# Substitutions in a nanobody against a PAS domain-containing protein

Target, a PAS domain-containing protein from Oscillatoriales (possibly a single domain of it): MYPSYIAGTDQLYPDDNLPLERAWRGESVVVDDIEVHQPDRIIPVEARARPIHDAHGNITFAITTFQDINERQKAEA

Starting nanobody (VHH), 119 residues: QVQLAETGGGLVQPGGARTLSCAASESSIIYYNMGWYRQAPGKPRELVAEISTGGKTKYGDSLKGRFTISRDNAANTVNLQMNNLAPEDTALYYCNAIRYLGNALRGYWGQGTQVTVSS

Folding the sequences together gives this model.
Amino acid sequence: MYPSYIAGTDQLYPDDNLPLERAWRGESVVVDDIEVHQPDRIIPVEARARPIHDAHGNITFAITTFQDINERQKAEA
Amino acid sequence: QVQLAETGGGLVQPGGARTLSCAASESSIIYYNMGWYRQAPGKPRELVAEISTGGKTKYGDSLKGRFTISRDNAANTVNLQMNNLAPEDTALYYCNAIRYLGNALRGYWGQGTQVTVSS
């Protein structure tokens, strides 16, 4: 899998701040400060992540989704 | 289904060492990434260490090599060796077992074991 970076920088996205990891700890998050670096291009993404709780309130599942926001950023520029 | 039980907590002097153990039952840990998290009162739960099914380790940023995670698949246990403990390490320590499923994960948490570092 290609690495994720803090948008606009050459700094790797901190592993413990990744949306999926935050969701596993109980956060529902939407962030747009992630860029995925592929060999030939950089993809800015919006990431959404949330936990799923069981009937006792324990987190047993977490999911993240990514949306390419290149077109949104072009329109805003 | 995985059931997780943490042991090894308690009161520790500053500079001391302690090993936490996580015993798994109901299923083998060979299929899971295993981890330790901690939570101090009033703070969010944070990553301490994770060890993959293949033995690759990852540690929280603030730990500076003082902690070592290991797994014993034959004993169905995961251990956290903690060295040079300080008062800021006081927290409830949780074991977890997780499987990554692409853009998702599924897992289980233990009930936690308290580590208290006195001055």
């Amino acid at each position: 899998m290609y690495p994720s970076y803090i948008a606009g920088t050459d700094q790797l996205y901190p592993d413990d701040n990744l949306p999926l990891e935050r969701a596993w700890r109980g956060e529902s998050v939407v962030v747009d400060d992630i860029e995925v670096h592929q060999p030939d291009r950089i993809i800015p993404v919006e990431a959404r992540a949330r936990p799923i709780h069981d009937a006792h309130g324990n987190i047993t599942f977490a999911i993240t989704t990514f949306q390419d926001i290149n077109e949104r950023q072009k329109a805003e520029a | 289904q995985v059931q997780l039980a943490e042991t090894g907590g308690g009161l520790v002097q500053p500079g001391g060492a302690r090993t936490l153990s996580c015993a798994a039952s109901e299923s083998s840990i060979i299929y899971y990434n295993m981890g330790w998290y901690r939570q101090a009162p009033g703070k969010p739960r944070e990553l301490v260490a994770e060890i993959s099914t293949g033995g690759k380790t990852k540690y929280g940023d603030s730990l500076k090599g003082r902690f070592t995670i290991s797994r014993d698949n034959a004993a169905n246990t995961v251990n956290l060796q903690m060295n040079n403990l300080a008062p800021e390490d006081t927290a409830l320590y949780y074991c977890n077992a997780i499987r990554y499923l692409g853009n998702a994960l599924r897992g289980y948490w233990g009930q936690g074991t308290q580590v208290t570092v006195s001055s």

The target site has a helical part (D16, L20, E21 and W24), a strand part (T60 to T64, plus F66) and two loop residues (N58 and I59). The starting binder approaches mainly through CDR3, which lays side chains against L20 and W24 and forms backbone hydrogen bonds with T60, A62 and T64.

All structures and binding effects here are computed, and none is measured. Numbering is sequential along each chain and follows no antibody scheme. Substitutions are always in the binder, and the residues they contact are the target's. Each step is compared with the current lead, initially the starting nanobody.

## Step 1: I98Y, N103Y, L105R

In CDR3, I98 rests on target W24, and N103 hydrogen-bonds to T64. L105 covers L20 and W24 while its backbone pairs with A62.

The calculation strongly disfavors the variant and finds no reliable placement for it. Two bulky rings and a new charge may be too much for the loop to accommodate, but their effects cannot be separated.

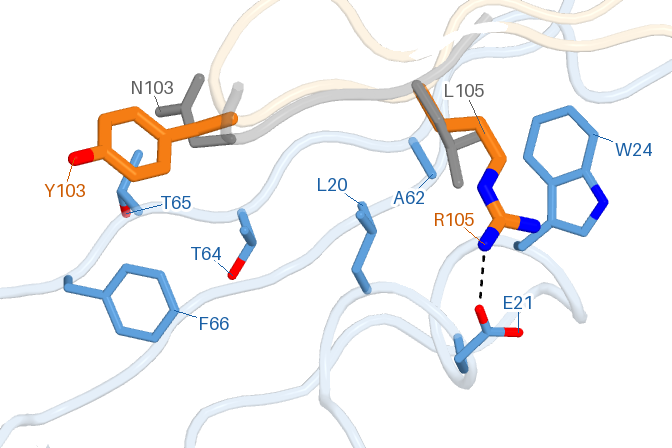
L105R and N103Y near target L20, W24 and T64, with old side chains in gray, new ones in orange and target residues in blue. Dashes in these pictures mark polar contacts in a single prediction; the description keeps to bonds found in a majority of the models.

## Step 2: N96L, L105K, R106E

These CDR3 positions span both parts of the site: N96 touches target W24, L105 touches L20 and W24, and R106 lies against F61.

The result is a large predicted gain, and the variant becomes the current lead. K105 keeps the leucine's contacts and adds a salt bridge to E21. E106 stays on F61, L96 only grazes W24, and binder I98 and W109 lose their packing there. Lysine plausibly helps by offering a greasy stem to the helix and a charged tip to E21, although it is not tested alone.

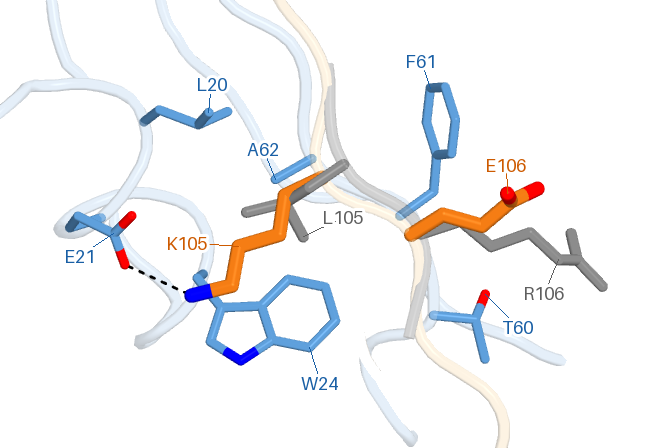
L105K and R106E with target L20, E21, W24 and F61.

## Step 3: N103D, G107M

N103 hydrogen-bonds to target T64 through both backbone and side chain, and the backbone of G107 bonds to T60.

This pair is predicted to destabilize the complex severely, leaving its geometry uncertain. Aspartate lacks asparagine's side-chain hydrogen-bond donor, and methionine adds bulk where glycine has none. Either could disturb the pairing with the strand.

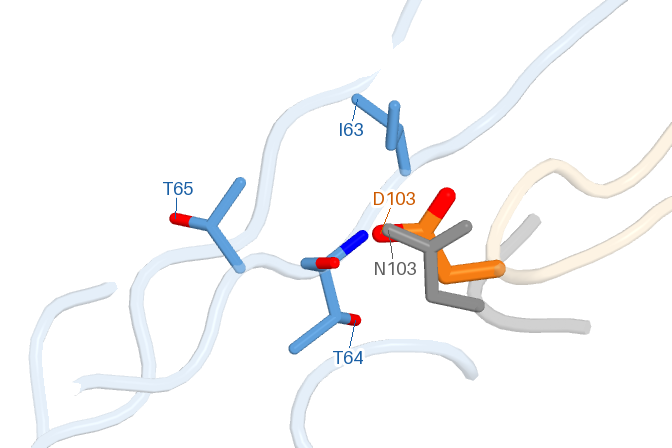
N103D overlaid on the earlier design's pose, beside target I63, T64 and T65.

## Step 4: Y100R, K105L

Y100 in CDR3 leans on target L20 and E21 and hydrogen-bonds to E21, which is also the salt-bridge partner of K105.

A large predicted loss follows, and the binder shifts. R100 finds no lasting partner, while the backbone of L105 now bonds to F66 in place of A62. Leucine sits properly in the starting design, so losing both links to E21 together may be what displaces the loop.

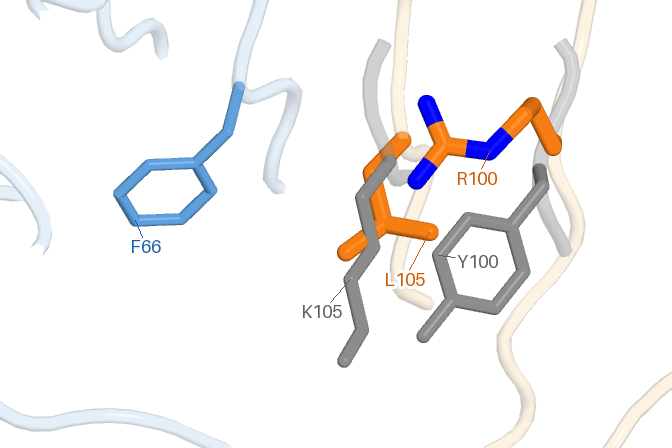
K105L and Y100R near target F66, with the old binder overlaid on the new pose.

## Step 5: L96K, Y100M, G102N

L96 grazes target W24, Y100 engages L20 and E21, and G102 in CDR3 has no regular partner.

These substitutions are expected to hurt badly, and no trustworthy complex emerges. Methionine cannot reproduce the tyrosine hydroxyl's bond to E21, and replacing glycine may restrict the loop's turn, though neither explanation is isolated.

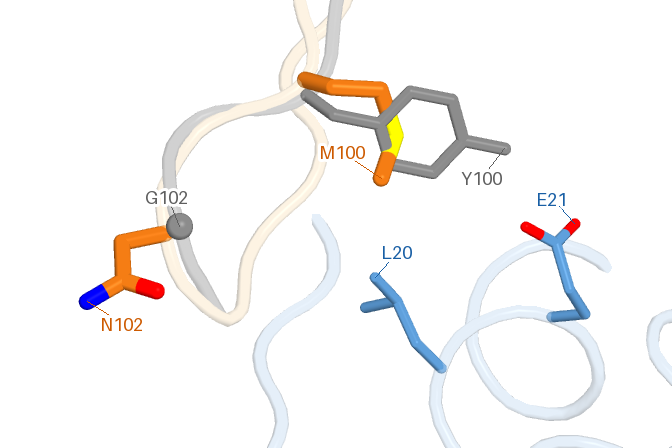
Y100M and G102N near target L20 and E21.

## Step 6: L96N, I98R, E106R

L96 and I98 both sit at the fringe of target W24, and E106 rests on F61.

The variant is heavily disfavored by the calculation, with no dependable binding mode. N96 and R106 simply restore starting residues, which directs suspicion to the combination of R98 and K105. Their positive charges may crowd the same part of the helix.

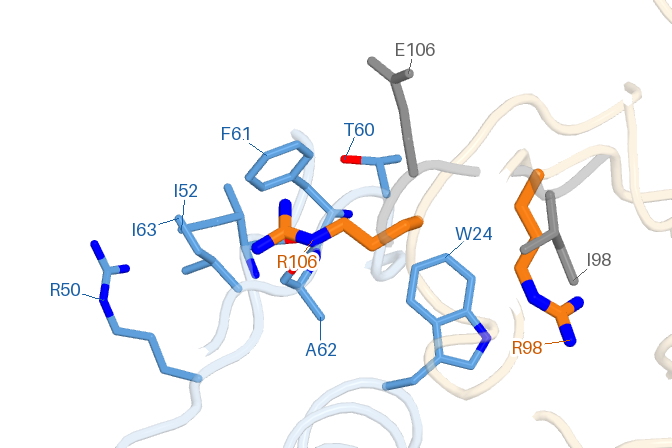
E106R and I98R overlaid on the earlier design's pose, near target W24, T60 and F61.

## Step 7: K58R, G102Y, K105R

Binder K58 in CDR2 forms a salt bridge with target D16. G102 is unengaged, and K105 bridges to E21 while covering L20 and W24.

The predicted loss is large. R105 preserves the lysine's interactions and Y102 reaches target M1, but R58 lets go of D16. Binder I98 gains W24 and N103 gains F66, while Y100 loses its L20 packing and E21 hydrogen bond, and N103 loses its side-chain bond to T64. The new contacts apparently do not make up for those lost.

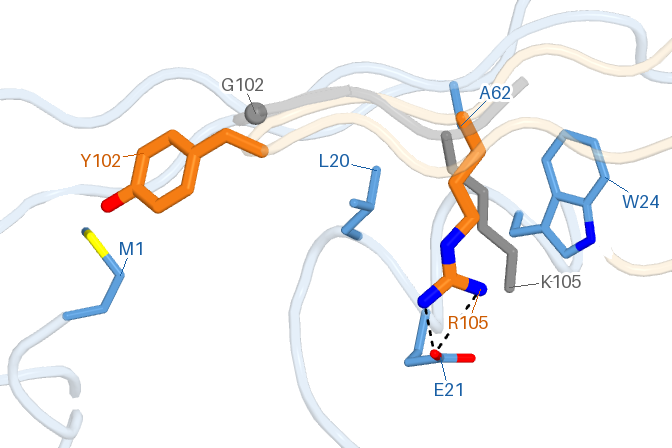
K105R and G102Y with target M1, L20, E21 and W24.

## Step 8: A104I, K105L, E106P

A104 in CDR3 fits against target F61 and I63. K105 engages the helix and pairs with A62, and E106 touches F61.

Together the substitutions are predicted to destabilize the complex greatly, and the binder cannot be placed with confidence. Isoleucine may be too large for the alanine's space, and proline restricts the backbone in a segment that runs along the target strand.

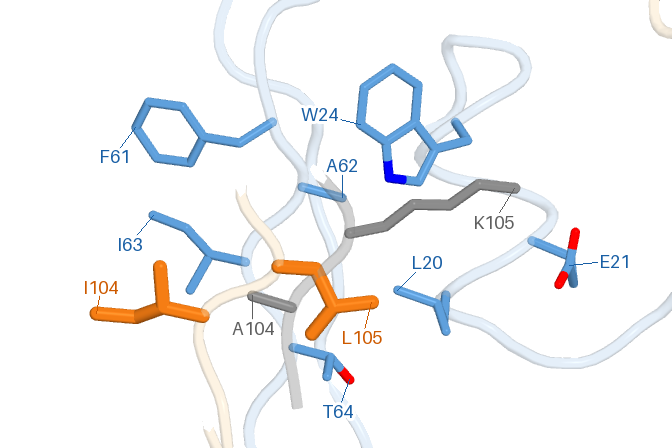
K105L and A104I with target L20, E21, W24, F61 and I63.

## Step 9: Y100W, N103Y, E106D

Y100 contacts target L20 and E21, N103 bonds to T64, and E106 lies on F61.

The calculation disfavors this set by a wide margin. W100 only brushes L20 and E21. Y103 keeps the backbone bond to T64 and spreads onto M1 and F66, but loses the side-chain bond. D106 stays on F61 and binder I98 regains W24, while binder K58 loses D16. The extra aromatic surface seems a poor exchange for these polar links.

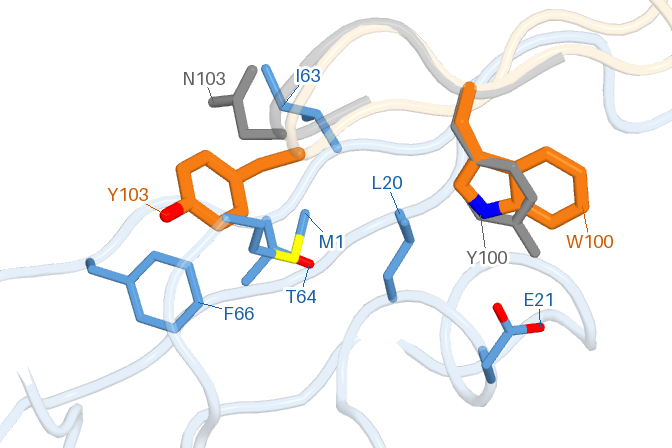
N103Y and Y100W with target M1, L20, E21, T64 and F66.

## Step 10: A104G, K105L, E106P

A104 touches target F61 and I63, K105 reaches L20, E21 and W24, and E106 contacts F61.

The change is expected to hurt considerably, and the modelled arrangement is unreliable. Glycine fares poorly here just as isoleucine does in step 8. The shared K105L and E106P may therefore matter more than the size of residue 104.

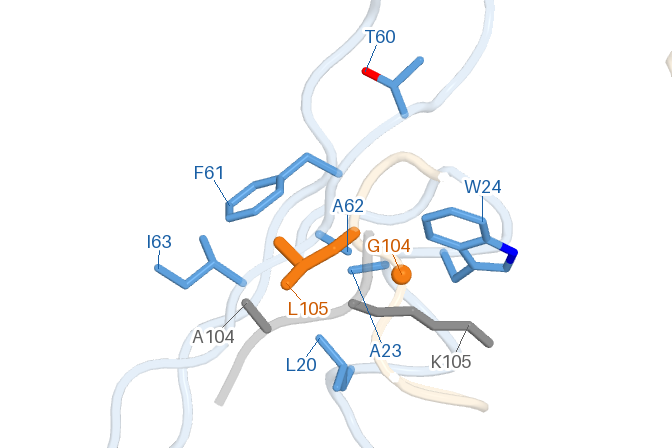
K105L and A104G overlaid on the earlier design's pose, near target L20, W24, F61 and I63.

## Step 11: K58T, K105L

Both lysines form salt bridges, binder K58 with target D16 and K105 with E21.

Replacing them brings a large predicted loss and no well-defined complex. This lead probably depends on charge pairing with the acidic helix, although the share of each lysine is unknown.

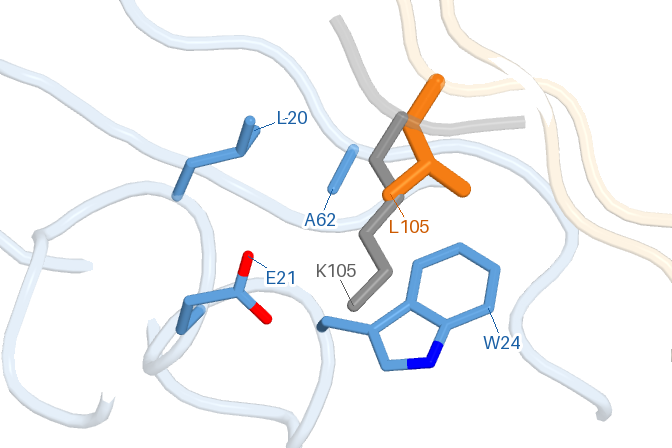
K105L overlaid on the earlier design's pose, beside target L20, E21, W24 and A62.

## Step 12: I98R, K105W, E106R

I98 hardly reaches target W24. K105 covers L20 and W24 and bridges to E21, and E106 rests on F61.

The calculation favors this variant, which becomes the current lead. R98 takes over the E21 salt bridge and lies against W24. W105 covers L20, W24 and A62, hydrogen-bonds to E21 and keeps the backbone pairing. R106 retains F61 and bonds to the T60 backbone.

Binder Y37 and L96 also engage W24, while Y100 loses its E21 bond, N103 its side-chain bond to T64, and A104 its F61 contact. The contrast with step 6 suggests that R98 works when residue 105 is uncharged, though residue 96 also differs.

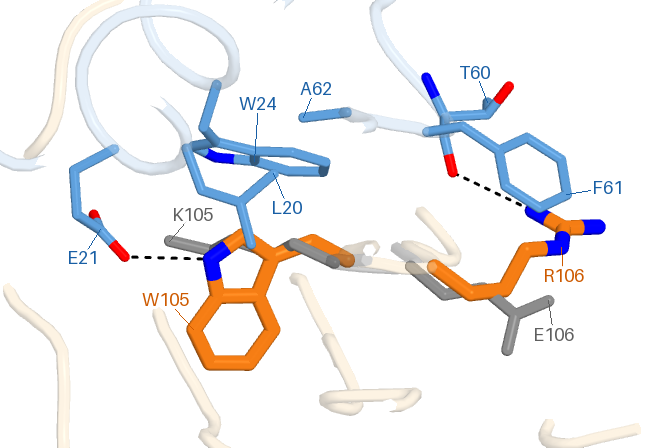
K105W and E106R with target L20, E21, W24, T60 and F61.

## Step 13: K58R, N103H, A104T

Binder K58 bridges to target D16 and lies near the like-charged R25. N103 pairs with T64, and A104 touches I63.

The predicted loss is substantial. Yet R58 bridges to both D16 and E21, H103 keeps T64 and adds F66, and T104 stays on I63. The contacts do not account for this outcome.

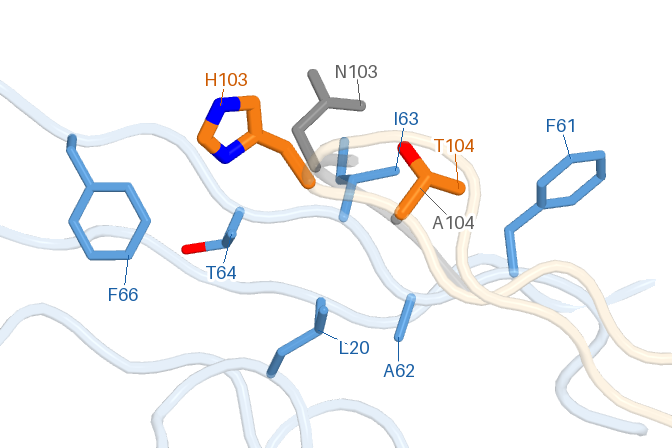
N103H and A104T with target I63, T64 and F66.

## Step 14: R98I, A104S, R106L

R98 engages target E21 and W24, A104 rests on I63, and R106 contacts T60 and F61.

The variant is strongly disfavored by the calculation and docks differently. I98 has no consistent contact, S104 moves to Q67, and L106 skims I63, T64 and T65. Removing both arginines may release the loop from helix and strand at once.

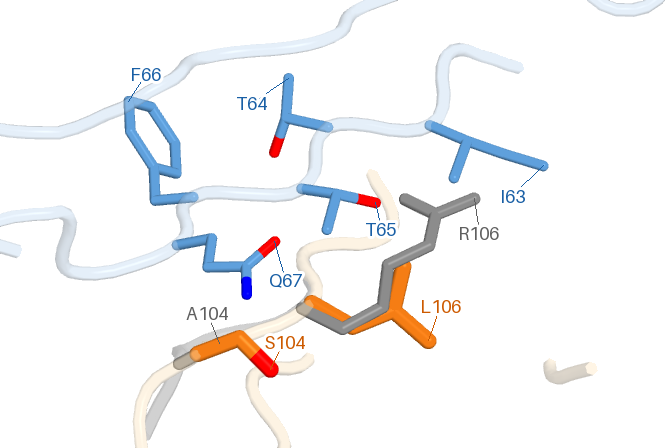
A104S and R106L near target I63, T64, T65 and Q67, with the old binder overlaid on the new pose.

## Step 15: L96N, W105I

L96 sits against target W24. W105 covers L20, W24 and A62 and hydrogen-bonds to E21.

The pair is predicted to stabilize the complex and is carried forward as the current lead. N96 keeps W24, and I105 keeps L20, W24 and the A62 backbone bond. Binder Y100 recovers its bond to E21, and framework W109 settles against target W24 and N58. The smaller isoleucine may leave its neighbors more room.

This design differs from the step 6 variant only in having isoleucine for lysine at 105. With R98 present, the calculation thus much prefers the hydrophobic residue.

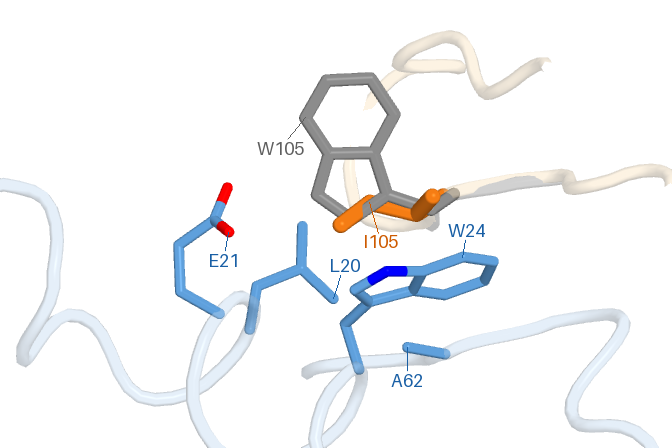
W105I with target L20, E21, W24 and A62.

## Step 16: R98G, N103T

R98 bridges to target E21 and lies on W24, while N103 pairs with T64.

These substitutions are expected to hurt greatly, and the binder moves. G98 has no stable contact, T103 only grazes F66, and binder Y37, N96 and W109 all lose W24. Losing the arginine plausibly loosens the hold on the helix, but N103T may contribute too.

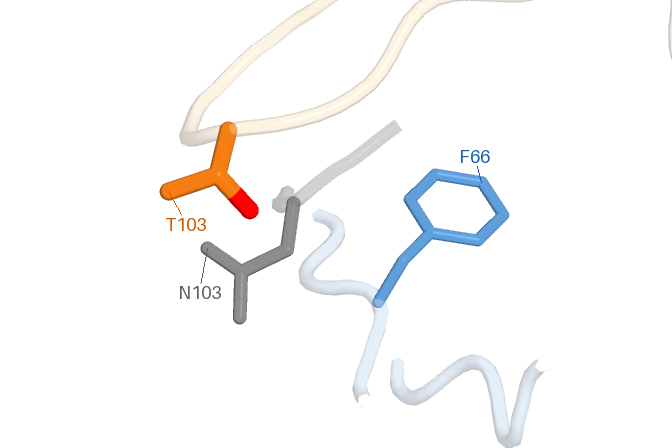
N103T near target F66, with the old binder overlaid on the new pose.

## The final design

The best design overall comes from step 15: QVQLAETGGGLVQPGGARTLSCAASESSIIYYNMGWYRQAPGKPRELVAEISTGGKTKYGDSLKGRFTISRDNAANTVNLQMNNLAPEDTALYYCNARRYLGNAIRGYWGQGTQVTVSS

It shows a large predicted gain over the start, with a confidently modelled interface. Positions 96 and 106 have returned to their starting residues, so the net substitutions are just I98R and L105I.

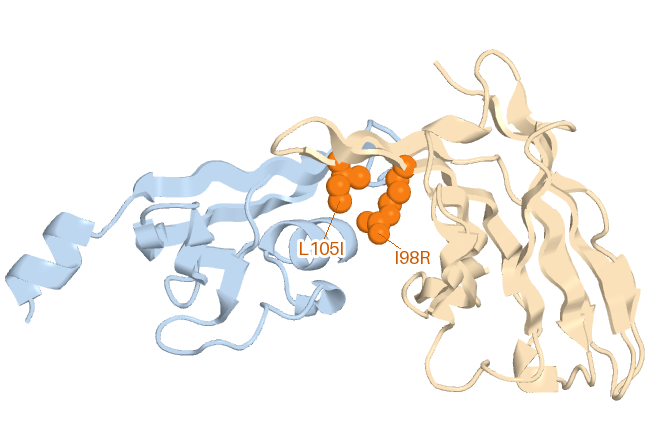
The final complex, with the target in pale blue, the binder in pale orange and side chains that differ from the start as orange spheres.

## What this target wants

On the helix, the predictions favor hydrophobic cover for target L20 and W24, with a positive partner for E21. The best arrangement divides the work between a compact isoleucine at binder 105 and an arginine at 98. Binder Y100 adds a ring against L20 and a hydrogen bond to E21, and K58 pairs with D16. Binder Y37, N96 and W109 surround W24, while framework R45 and W109 reach the target's N58 and I59 loop.

Along the strand, the predictions favor keeping the backbone bonds from binder N103, I105 and G107 to target T64, A62 and T60. A small alanine at 104 suits I63, while F61 accepts either arginine or glutamate at 106.

The clearest thing to avoid is lysine at 105 alongside R98. Every variant that replaces binder K58, Y100, N103, A104 or G107, or puts proline at 106, is also disfavored, though always in company with other substitutions. Added bulk and new contacts do not by themselves bring a predicted gain.